The starting design was an antibody Fv modelled against PurS, a subunit of phosphoribosylformylglycinamidine synthase from Synechocystis sp.

Target sequence: MADSPVRPSMSHSYHCRIYVTLRPSVLDPAGTAVQSGLQQLGYDGVSQVRIGKYIELTLEAPDEATASQQLDTMCDQLLANTVIENYCFEITALEGAVTP

Starting design: VH: EVQLVESGGGLVQPGGSLRLSCAASGFSFYLDTMNWVRQAPGKGLEWVGEIKYKARSYTTHYAESVKGRFTISRDDSKNSLYLQMNSLKTEDTAVYYCAREINPYVRTLPEDERDDPWGQGTTVTVSS VL: DIVMTQTPLSLSVTPGQPASISCKSSQSLEWMPGIYLLNWVLQKPGQSPQRLIYEASNRASGVPDRFSGSGSGTDFTLKISRVEAEDVGVYYCMQYLDPMTFGQGTKLEIK

Predicted starting complex, target first:
């Protein structure tokens, strides 16, 4: 049974790297504070410091396109606050994953 | 290869209706926003409307000139995009193209899926 | 809607000479740091549009290296290092950050 051609185990693991940043028009007090700190340390050429989030996770899905759709939904629903943030992501198949 | 094929154009009288289709292949259609773009004779390219994908609740938006008259829909199981045009005006005379908007959230698309050709379009002529 | 303004609207070029087309947007096209959702499209006489440049600076597959895109924020440029007879047509910039909009087009002719 486990060896049948139509196994549910066609789910594969994907490593997901998600990059979340504040939209350019949104004020970033944490970035401003870091900029000031760097300038006090002597790095006077630093400006426009922006702080974002980097999120990693593993996602089980039947293929990369489905993984992309699910991850996009997860970002919209939870991982990013889309009112003030934007995001993008990279998906890499892990060991044993089948590429299309 | 990525392909887009428009169909359903024709000659119609003002006030009439017409339904355009776009058949897509060679990419994960359900990941992308799809657009209708038109070009009146001797004029530039004009955006008509868009339909988002599932992760964006299939939300639609339209150019002001077509709001309330045109309806965009999609069928992801058939890789198909549709434009229902009602209450047609002579100003709607144009070649209509469907246009793929590659999903910018996904950074790891295969190179052969980044191809973004335009179809040949389908001609709509509205005249009495 | 984001307004796209092209200059010039018409360009007459001697074969082998460079050409440059400017495109300005009414607001930044930056989607993520370093990513600008701007394409350049060429429509040759009697043909459908074809994409030349995507994300401001990347050549589409099969596009000769004499075509290059540059720019950031609201200011973008398409350059052709040596214009050839086959480059005749109308060049459009277009953005897809917000609902897709197009510039007015730049008609390139050989003189």
């Amino acid at each position: 049974m486990a060896d049948s051609p139509v196994r549910p185990s066609m789910s594969h693991s994907y490593h997901c790297r998600i990059y979340v940043t504040l939209r350019p028009s949104v004020l970033d007090p944490a970035g401003t504070a870091v900029q000031s700190g760097l300038q006090q340390l002597g790095y006077d050429g630093v400006s426009q410091v922006r702080i974002g989030k980097y999120i990693e996770l593993t996602l089980e899905a039947p293929d990369e396109a489905t993984a992309s759709q699910q991850l996009d939904t997860m970002c919209d629903q939870l991982l990013a606050n889309t009112v003030i943030e934007n995001y993008c992501f990279e998906i890499t198949a892990l060991e044993g994953a089948v590429t299309p | 290869e990525v392909q887009l094929v428009e169909s359903g154009g024709g000659l119609v009288q003002p006030g009439g209706s017409l339904r355009l289709s776009c058949a897509a292949s060679g990419f994960s259609f359900y990941l992308d926003t799809m657009n209708w773009v038109r070009q009146a004779p001797g004029k530039g390219l004009e955006w008509v409307g868009e339909i988002k994908y599932k992760a964006r609740s299939y939300t639609t938006h339209y150019a002001e000139s077509v709001k309330g008259r045109f309806t965009i829909s999609r069928d992801d199981s058939k890789n198909s995009l549709y434009l229902q045009m009602n209450s047609l005006k002579t100003e709607d005379t144009a070649v209509y193209y469907c246009a793929r908007e590659i999903n910018p959230y996904v950074r790891t698309l295969p190179e052969d899926e980044r191809d973004d050709p335009w179809g040949q379009g389908t001609t709509v002529t509205v005249s009495s | 809607d984001i307004v796209m303004t092209q200059t010039p609207l018409s360009l007459s070029v001697t074969p082998g000479q460079p050409a440059s087309i400017s495109c300005k947007s009414s607001q930044s096209l930056e989607w993520m740091p370093g990513i600008y959702l701007l394409n350049w499209v060429l429509q040759k006489p009697g043909q459908s549009p074809q994409r030349l440049i995507y994300e401001a600076s990347n050549r589409a597959s099969g596009v000769p290296d004499r075509f290059s895109g540059s720019g950031s924020g609201t200011d973008f440029t398409l350059k052709i290092s040596r214009v050839e007879a086959e480059d005749v047509g109308v060049y459009y910039c277009m953005q897809y950050l917000d609902p897709m909009t197009f510039g007015q087009g730049t008609k390139l002719e050989i003189k």

Binder residues are marked HC (heavy chain) or LC (light chain) and numbered sequentially along each chain; unmarked residues belong to the target. All structures and outcomes here came from computation, and none was checked by experiment.

The antibody straddled a helix and the neighbouring strands. On the helix, HC Tyr30 and HC Leu31 covered Ala65 and Gln69, while HC Tyr53 and HC Arg56 converged on Asp72. CDR-H3 ran alongside a strand, making backbone hydrogen bonds with Phe89, and CDR-L1 rested around Thr21 and Asn86. This design was the first reference, meaning the best so far, on which each step was built and against which it was judged.

The first step was HC L31V/V106I. The leucine had packed on Ala65, Ser68 and Gln69, and the valine on Ser68 and Phe89. Predicted affinity stayed about level. HC Ile106 kept the valine's partners, while the shorter HC Val31 only grazed the helix. A flat result from a pair can mean two neutral substitutions or two that cancel.

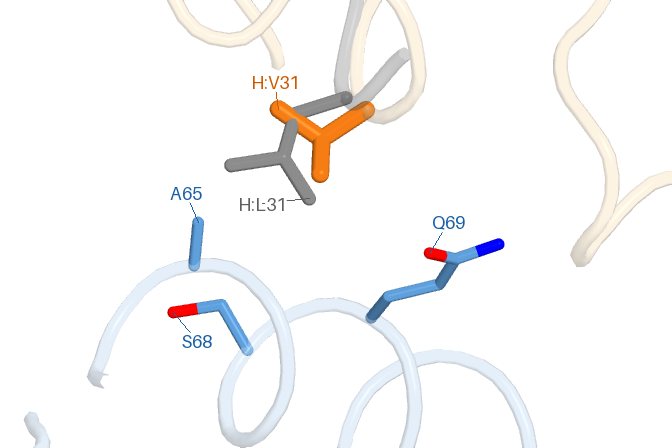
HC L31V, with the old side chain in gray, the new one in orange, and target residues Ala65, Ser68 and Gln69 in blue. Only one of the repeated predictions is pictured each time, with dashes for its possible hydrogen bonds; the text goes by what most predictions agree on, which may be fewer bonds.

Step two tried HC Y105I/LC W31S, replacing a tyrosine that lay against Asp72, Tyr87 and Phe89 and a tryptophan that covered Asn86 and Cys88. The ranking hardly moved. Isoleucine reached the same three residues, whereas serine gave up the tryptophan's packing. Both positions kept their backbone hydrogen bonds, which may explain the tolerance.

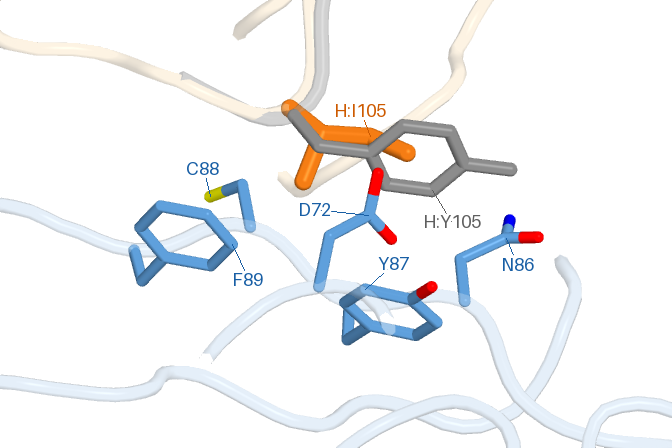
HC Y105I beside Asp72, Tyr87 and Phe89.

Next came HC L31F/P104F, changing the leucine on the helix and a CDR-H3 proline that brushed Cys88. This variant also ranked alongside the reference. HC Phe31 traded Ala65 for Asp72, and HC Phe104 stayed at the fringe, so the larger rings apparently found little extra surface.

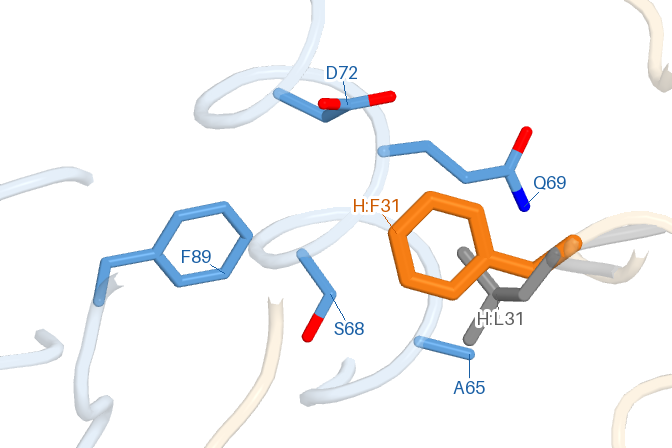
HC L31F with Ala65, Ser68, Gln69 and Asp72.

Step four was HC Y30L/LC M32Q. The tyrosine had packed on Ala65 and Gln69 and hydrogen-bonded to the Thr66 backbone; the methionine had spanned Tyr19, Thr21 and Asn86 through Cys88. Predicted affinity was lower, and the antibody could not be placed reliably. Losing the ring or putting a polar amide in the methionine's place could each have been responsible.

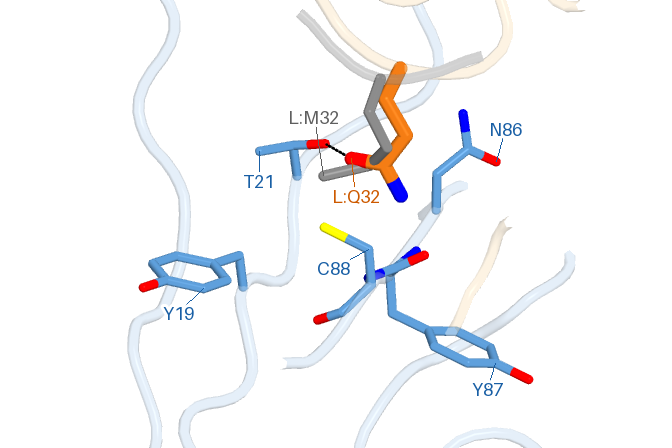
LC M32Q with Tyr19, Thr21, Asn86, Tyr87 and Cys88.

HC A55H/V106A altered a CDR-H2 alanine that skimmed Asp72, Thr73 and Asp76, along with the valine between Ser68 and Phe89. The pair ranked worse. Although HC His55 hydrogen-bonded to Gln69 and Thr73, HC Ala106 no longer reached Ser68, and CDR-H1 lost some of its hold on the helix. The lost packing plausibly outweighed the new polar contacts.

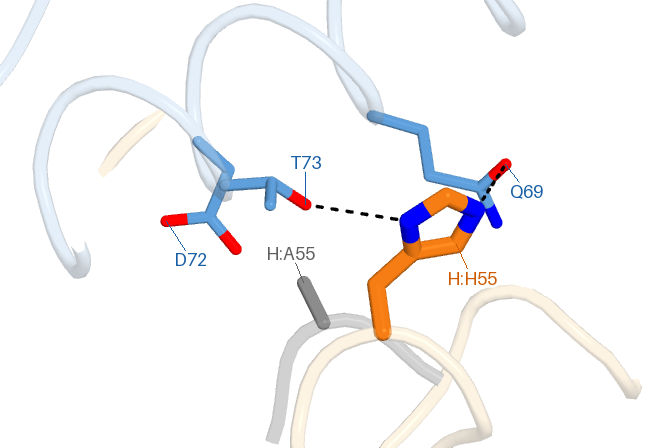
HC A55H near Gln69, Asp72 and Thr73.

Step six made a single substitution in CDR-H2, HC R56Y. The arginine had formed a salt bridge with Asp72 and a hydrogen bond to Tyr87. Predicted affinity was far lower, and no trustworthy pose emerged. Tyrosine can donate a hydrogen bond but lacks the positive charge that this acidic stretch of helix seems to need.

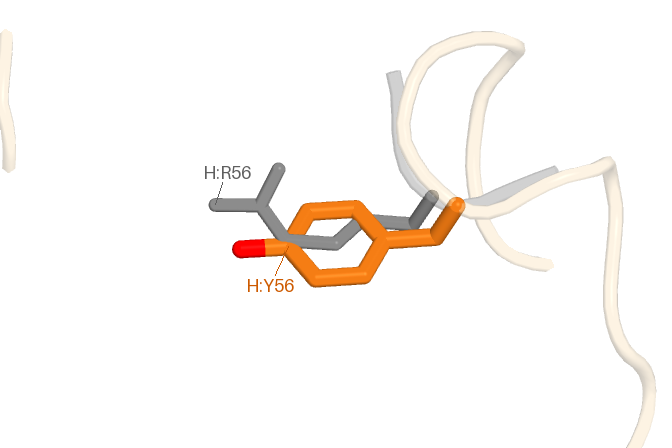
HC R56Y, with the old binder laid onto the new pose.

In step seven, HC R56Y/V106W combined that substitution with a tryptophan in place of the valine touching Ser68 and Phe89. It ranked far worse, again with an uncertain pose. Since replacing the arginine was damaging alone, this said little about the tryptophan.

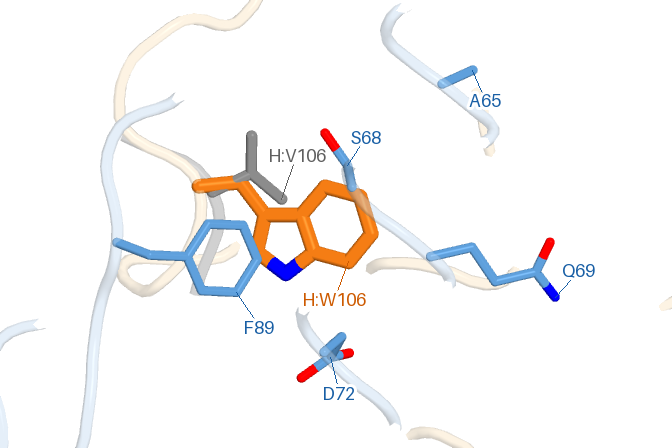
HC V106W with Ser68, Gln69, Asp72 and Phe89.

Step eight took HC V106I by itself, adding one carbon to the side chain between Ser68 and Phe89. Predicted affinity was far higher, and the variant became the reference. The partners were unchanged, so the likely explanation is a snugger fit between helix and strand. In hindsight, HC L31V had probably cancelled this gain in the first step.

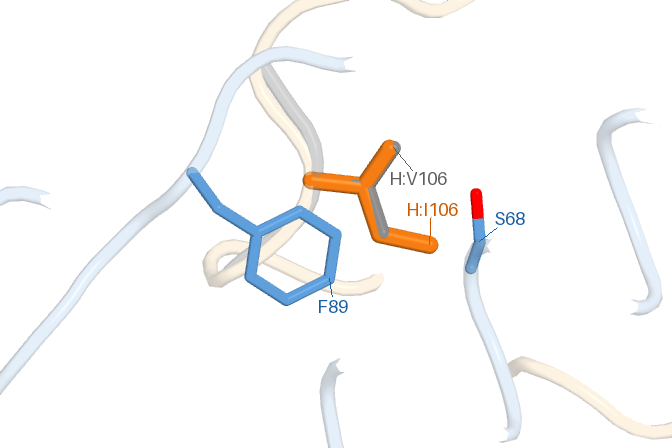
HC V106I between Ser68 and Phe89.

With HC Ile106 carried forward, step nine applied HC R56Y to the arginine still engaging Asp72 and Tyr87. The design ranked far worse and had no dependable pose. The isoleucine evidently could not make up for the missing arginine.

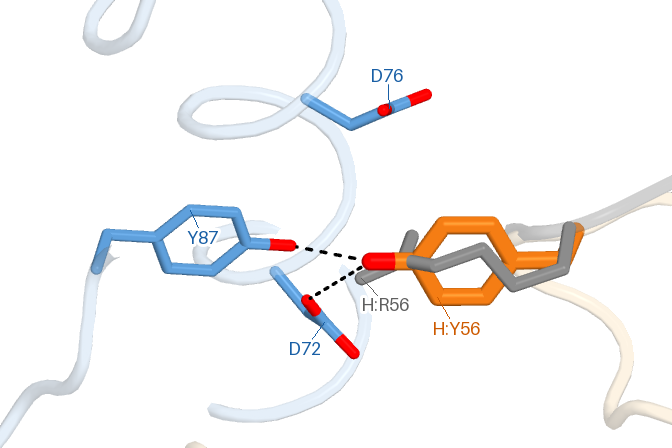
HC R56Y with Asp72, Asp76 and Tyr87.

Step ten turned to CDR-L1 with LC W31N/P33L. The tryptophan had packed on Asn86 and made a backbone hydrogen bond to it, and the proline had rested on Thr21. Predicted affinity came out far lower, with a placement too uncertain to read. Because serine had been tolerated at LC position 31, suspicion fell on losing the proline, whose ring may shape the loop, though neither substitution was tested alone.

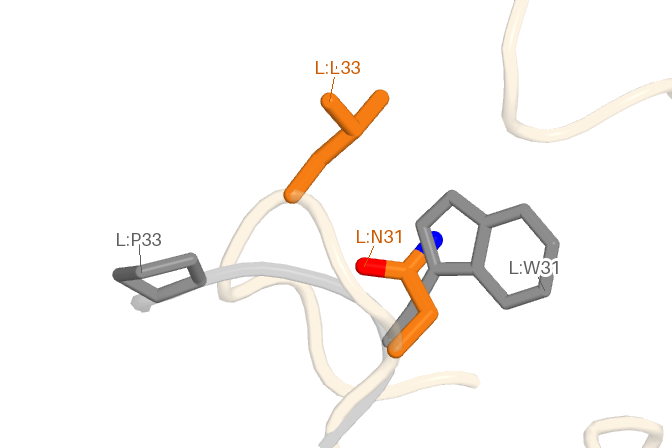
LC W31N/P33L, with the old binder superimposed on the new pose.

HC T108N/LC M32F followed. The threonine had packed on Glu90 and hydrogen-bonded to the Ile91 backbone, while the methionine lay across the strands around Thr21 and Tyr87. The ranking was essentially unchanged, so neither substitution was kept. Both new residues reproduced the old contacts, suggesting that a small polar group and a large hydrophobic one were fair stand-ins at their respective sites.

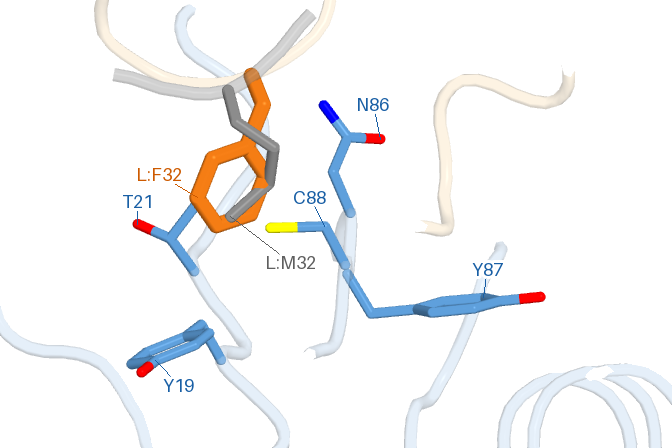
LC M32F over Tyr19, Thr21, Asn86, Tyr87 and Cys88.

Step twelve was HC L31Q/Y105F. In the reference, the leucine touched Ala65 and Gln69, and the tyrosine touched Tyr87 and Phe89. This variant ranked far worse. HC Phe105 preserved the strand contacts, but HC Gln31 only brushed Ser68, HC Ile106 lost Ser68, and HC Arg107 stopped packing on Phe89 and Glu90. The glutamine looked the likelier cause, although the pairing left that unproven.

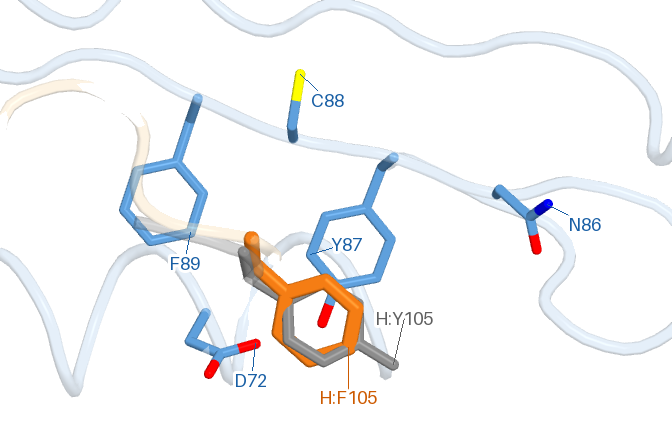
HC Y105F beside Asp72, Tyr87 and Phe89.

HC Y105H/T108N then changed two residues along the strand: the tyrosine on Tyr87 and Phe89, and the threonine at Glu90 and Ile91. Predicted affinity was higher, and both substitutions entered the reference. HC His105 retained the tyrosine's contacts and added a hydrogen bond to the Tyr87 backbone, while HC Asn108 did what threonine had done. That extra bond is a plausible reason, but the gain belonged to the pair.

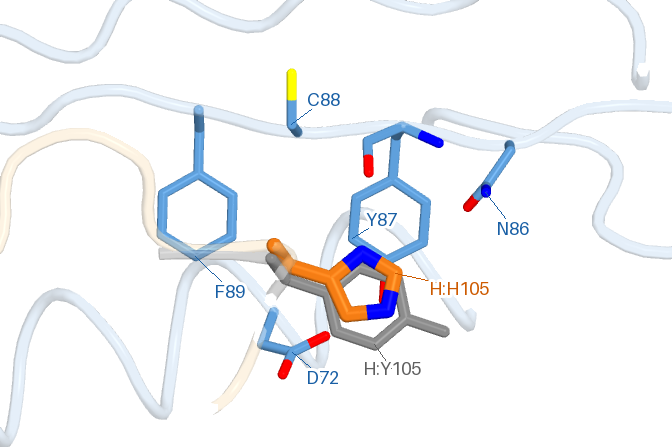
HC Y105H with Asp72 and the strand from Asn86 to Phe89.

Step fourteen, HC Y30F/A55T, involved the tyrosine contacting Ala65, Thr66 and Gln69 and the alanine now resting on Thr73. It ranked better and became the new reference. HC Phe30 gave up the hydrogen bond to Thr66 but kept the ring's packing. HC Thr55 fitted against Asp72, Thr73 and Asp76 and hydrogen-bonded to Thr73. Fuller coverage of the helix may have helped, though the two effects were not separated.

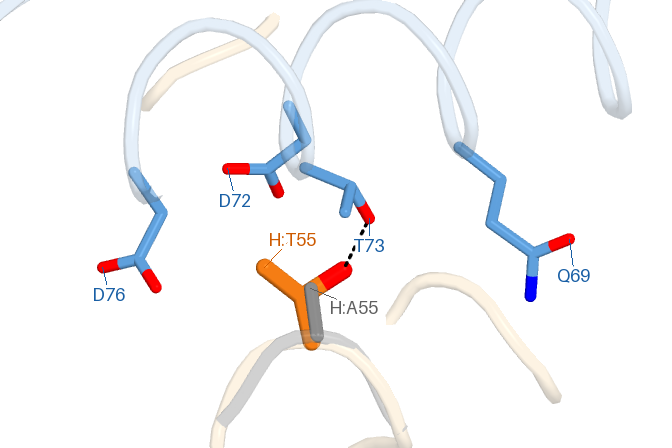
HC A55T with Gln69, Asp72, Thr73 and Asp76.

LC W31F put a smaller ring where tryptophan had covered Asn86 and Cys88. Predicted affinity held steady, and the reference stayed. Phenylalanine kept the packing and backbone hydrogen bond at Asn86 but let go of Cys88, implying that this contact contributed little.

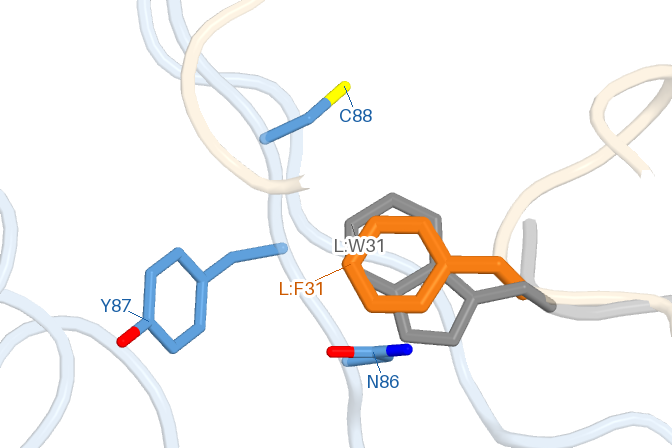
LC W31F beside Asn86, Tyr87 and Cys88.

Step sixteen was HC I106F, at the isoleucine bridging Ser68 and Phe89. It ranked worse. The ring touched both residues, but HC Leu31 lost Ser68, HC Tyr53 stopped packing on Asp72, and HC Thr55 lost its hydrogen bond to Thr73. The added bulk probably nudged the neighbouring loops off the helix.

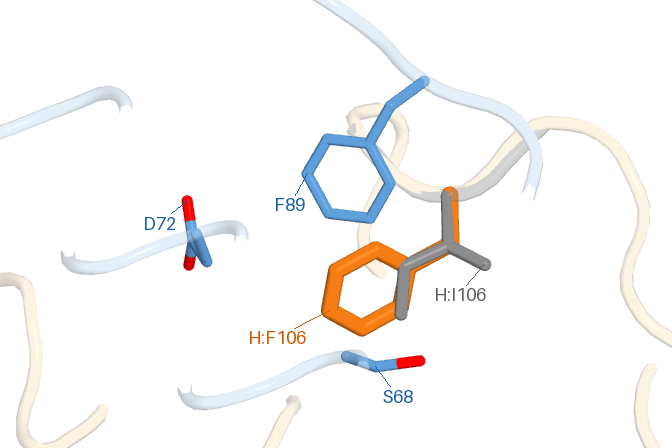
HC I106F with Ser68, Asp72 and Phe89.

The best design was therefore the one from step fourteen. It carried HC Y30F/A55T/Y105H/V106I/T108N with an unchanged light chain, had a confidently modelled interface, and ranked far better than the start.

Final design: VH: EVQLVESGGGLVQPGGSLRLSCAASGFSFFLDTMNWVRQAPGKGLEWVGEIKYKTRSYTTHYAESVKGRFTISRDDSKNSLYLQMNSLKTEDTAVYYCAREINPHIRNLPEDERDDPWGQGTTVTVSS VL: DIVMTQTPLSLSVTPGQPASISCKSSQSLEWMPGIYLLNWVLQKPGQSPQRLIYEASNRASGVPDRFSGSGSGTDFTLKISRVEAEDVGVYYCMQYLDPMTFGQGTKLEIK

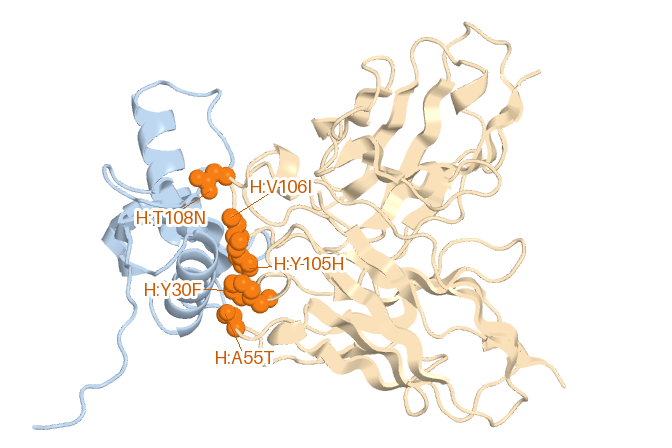
The whole final complex, with the target in pale blue, the binder in pale orange, and side chains that differ from the start as orange spheres.

Against PurS, the predictions favor a binder that holds the helix and the adjacent strand together. The clearest preferences are arginine at HC 56, facing Asp72 and Asp76, and isoleucine at HC 106, between Ser68 and Phe89, where valine appears too small and phenylalanine too large. Paired substitutions give softer support to an aromatic ring at HC 30, a hydrophobic residue at least as big as leucine at HC 31, and threonine at HC 55.

Along the strand, they favor keeping the CDR-H3 backbone bonded to Phe89, with histidine at HC 105 and a small hydrogen-bonding residue at HC 108. LC 31 seems permissive while its backbone bond to Asn86 survives, and LC 32 appears to suit a large hydrophobic side chain. They argue most strongly against trading HC Arg56 for tyrosine and, more tentatively, against glutamine at HC 31 or LC 32 and against replacing LC Pro33.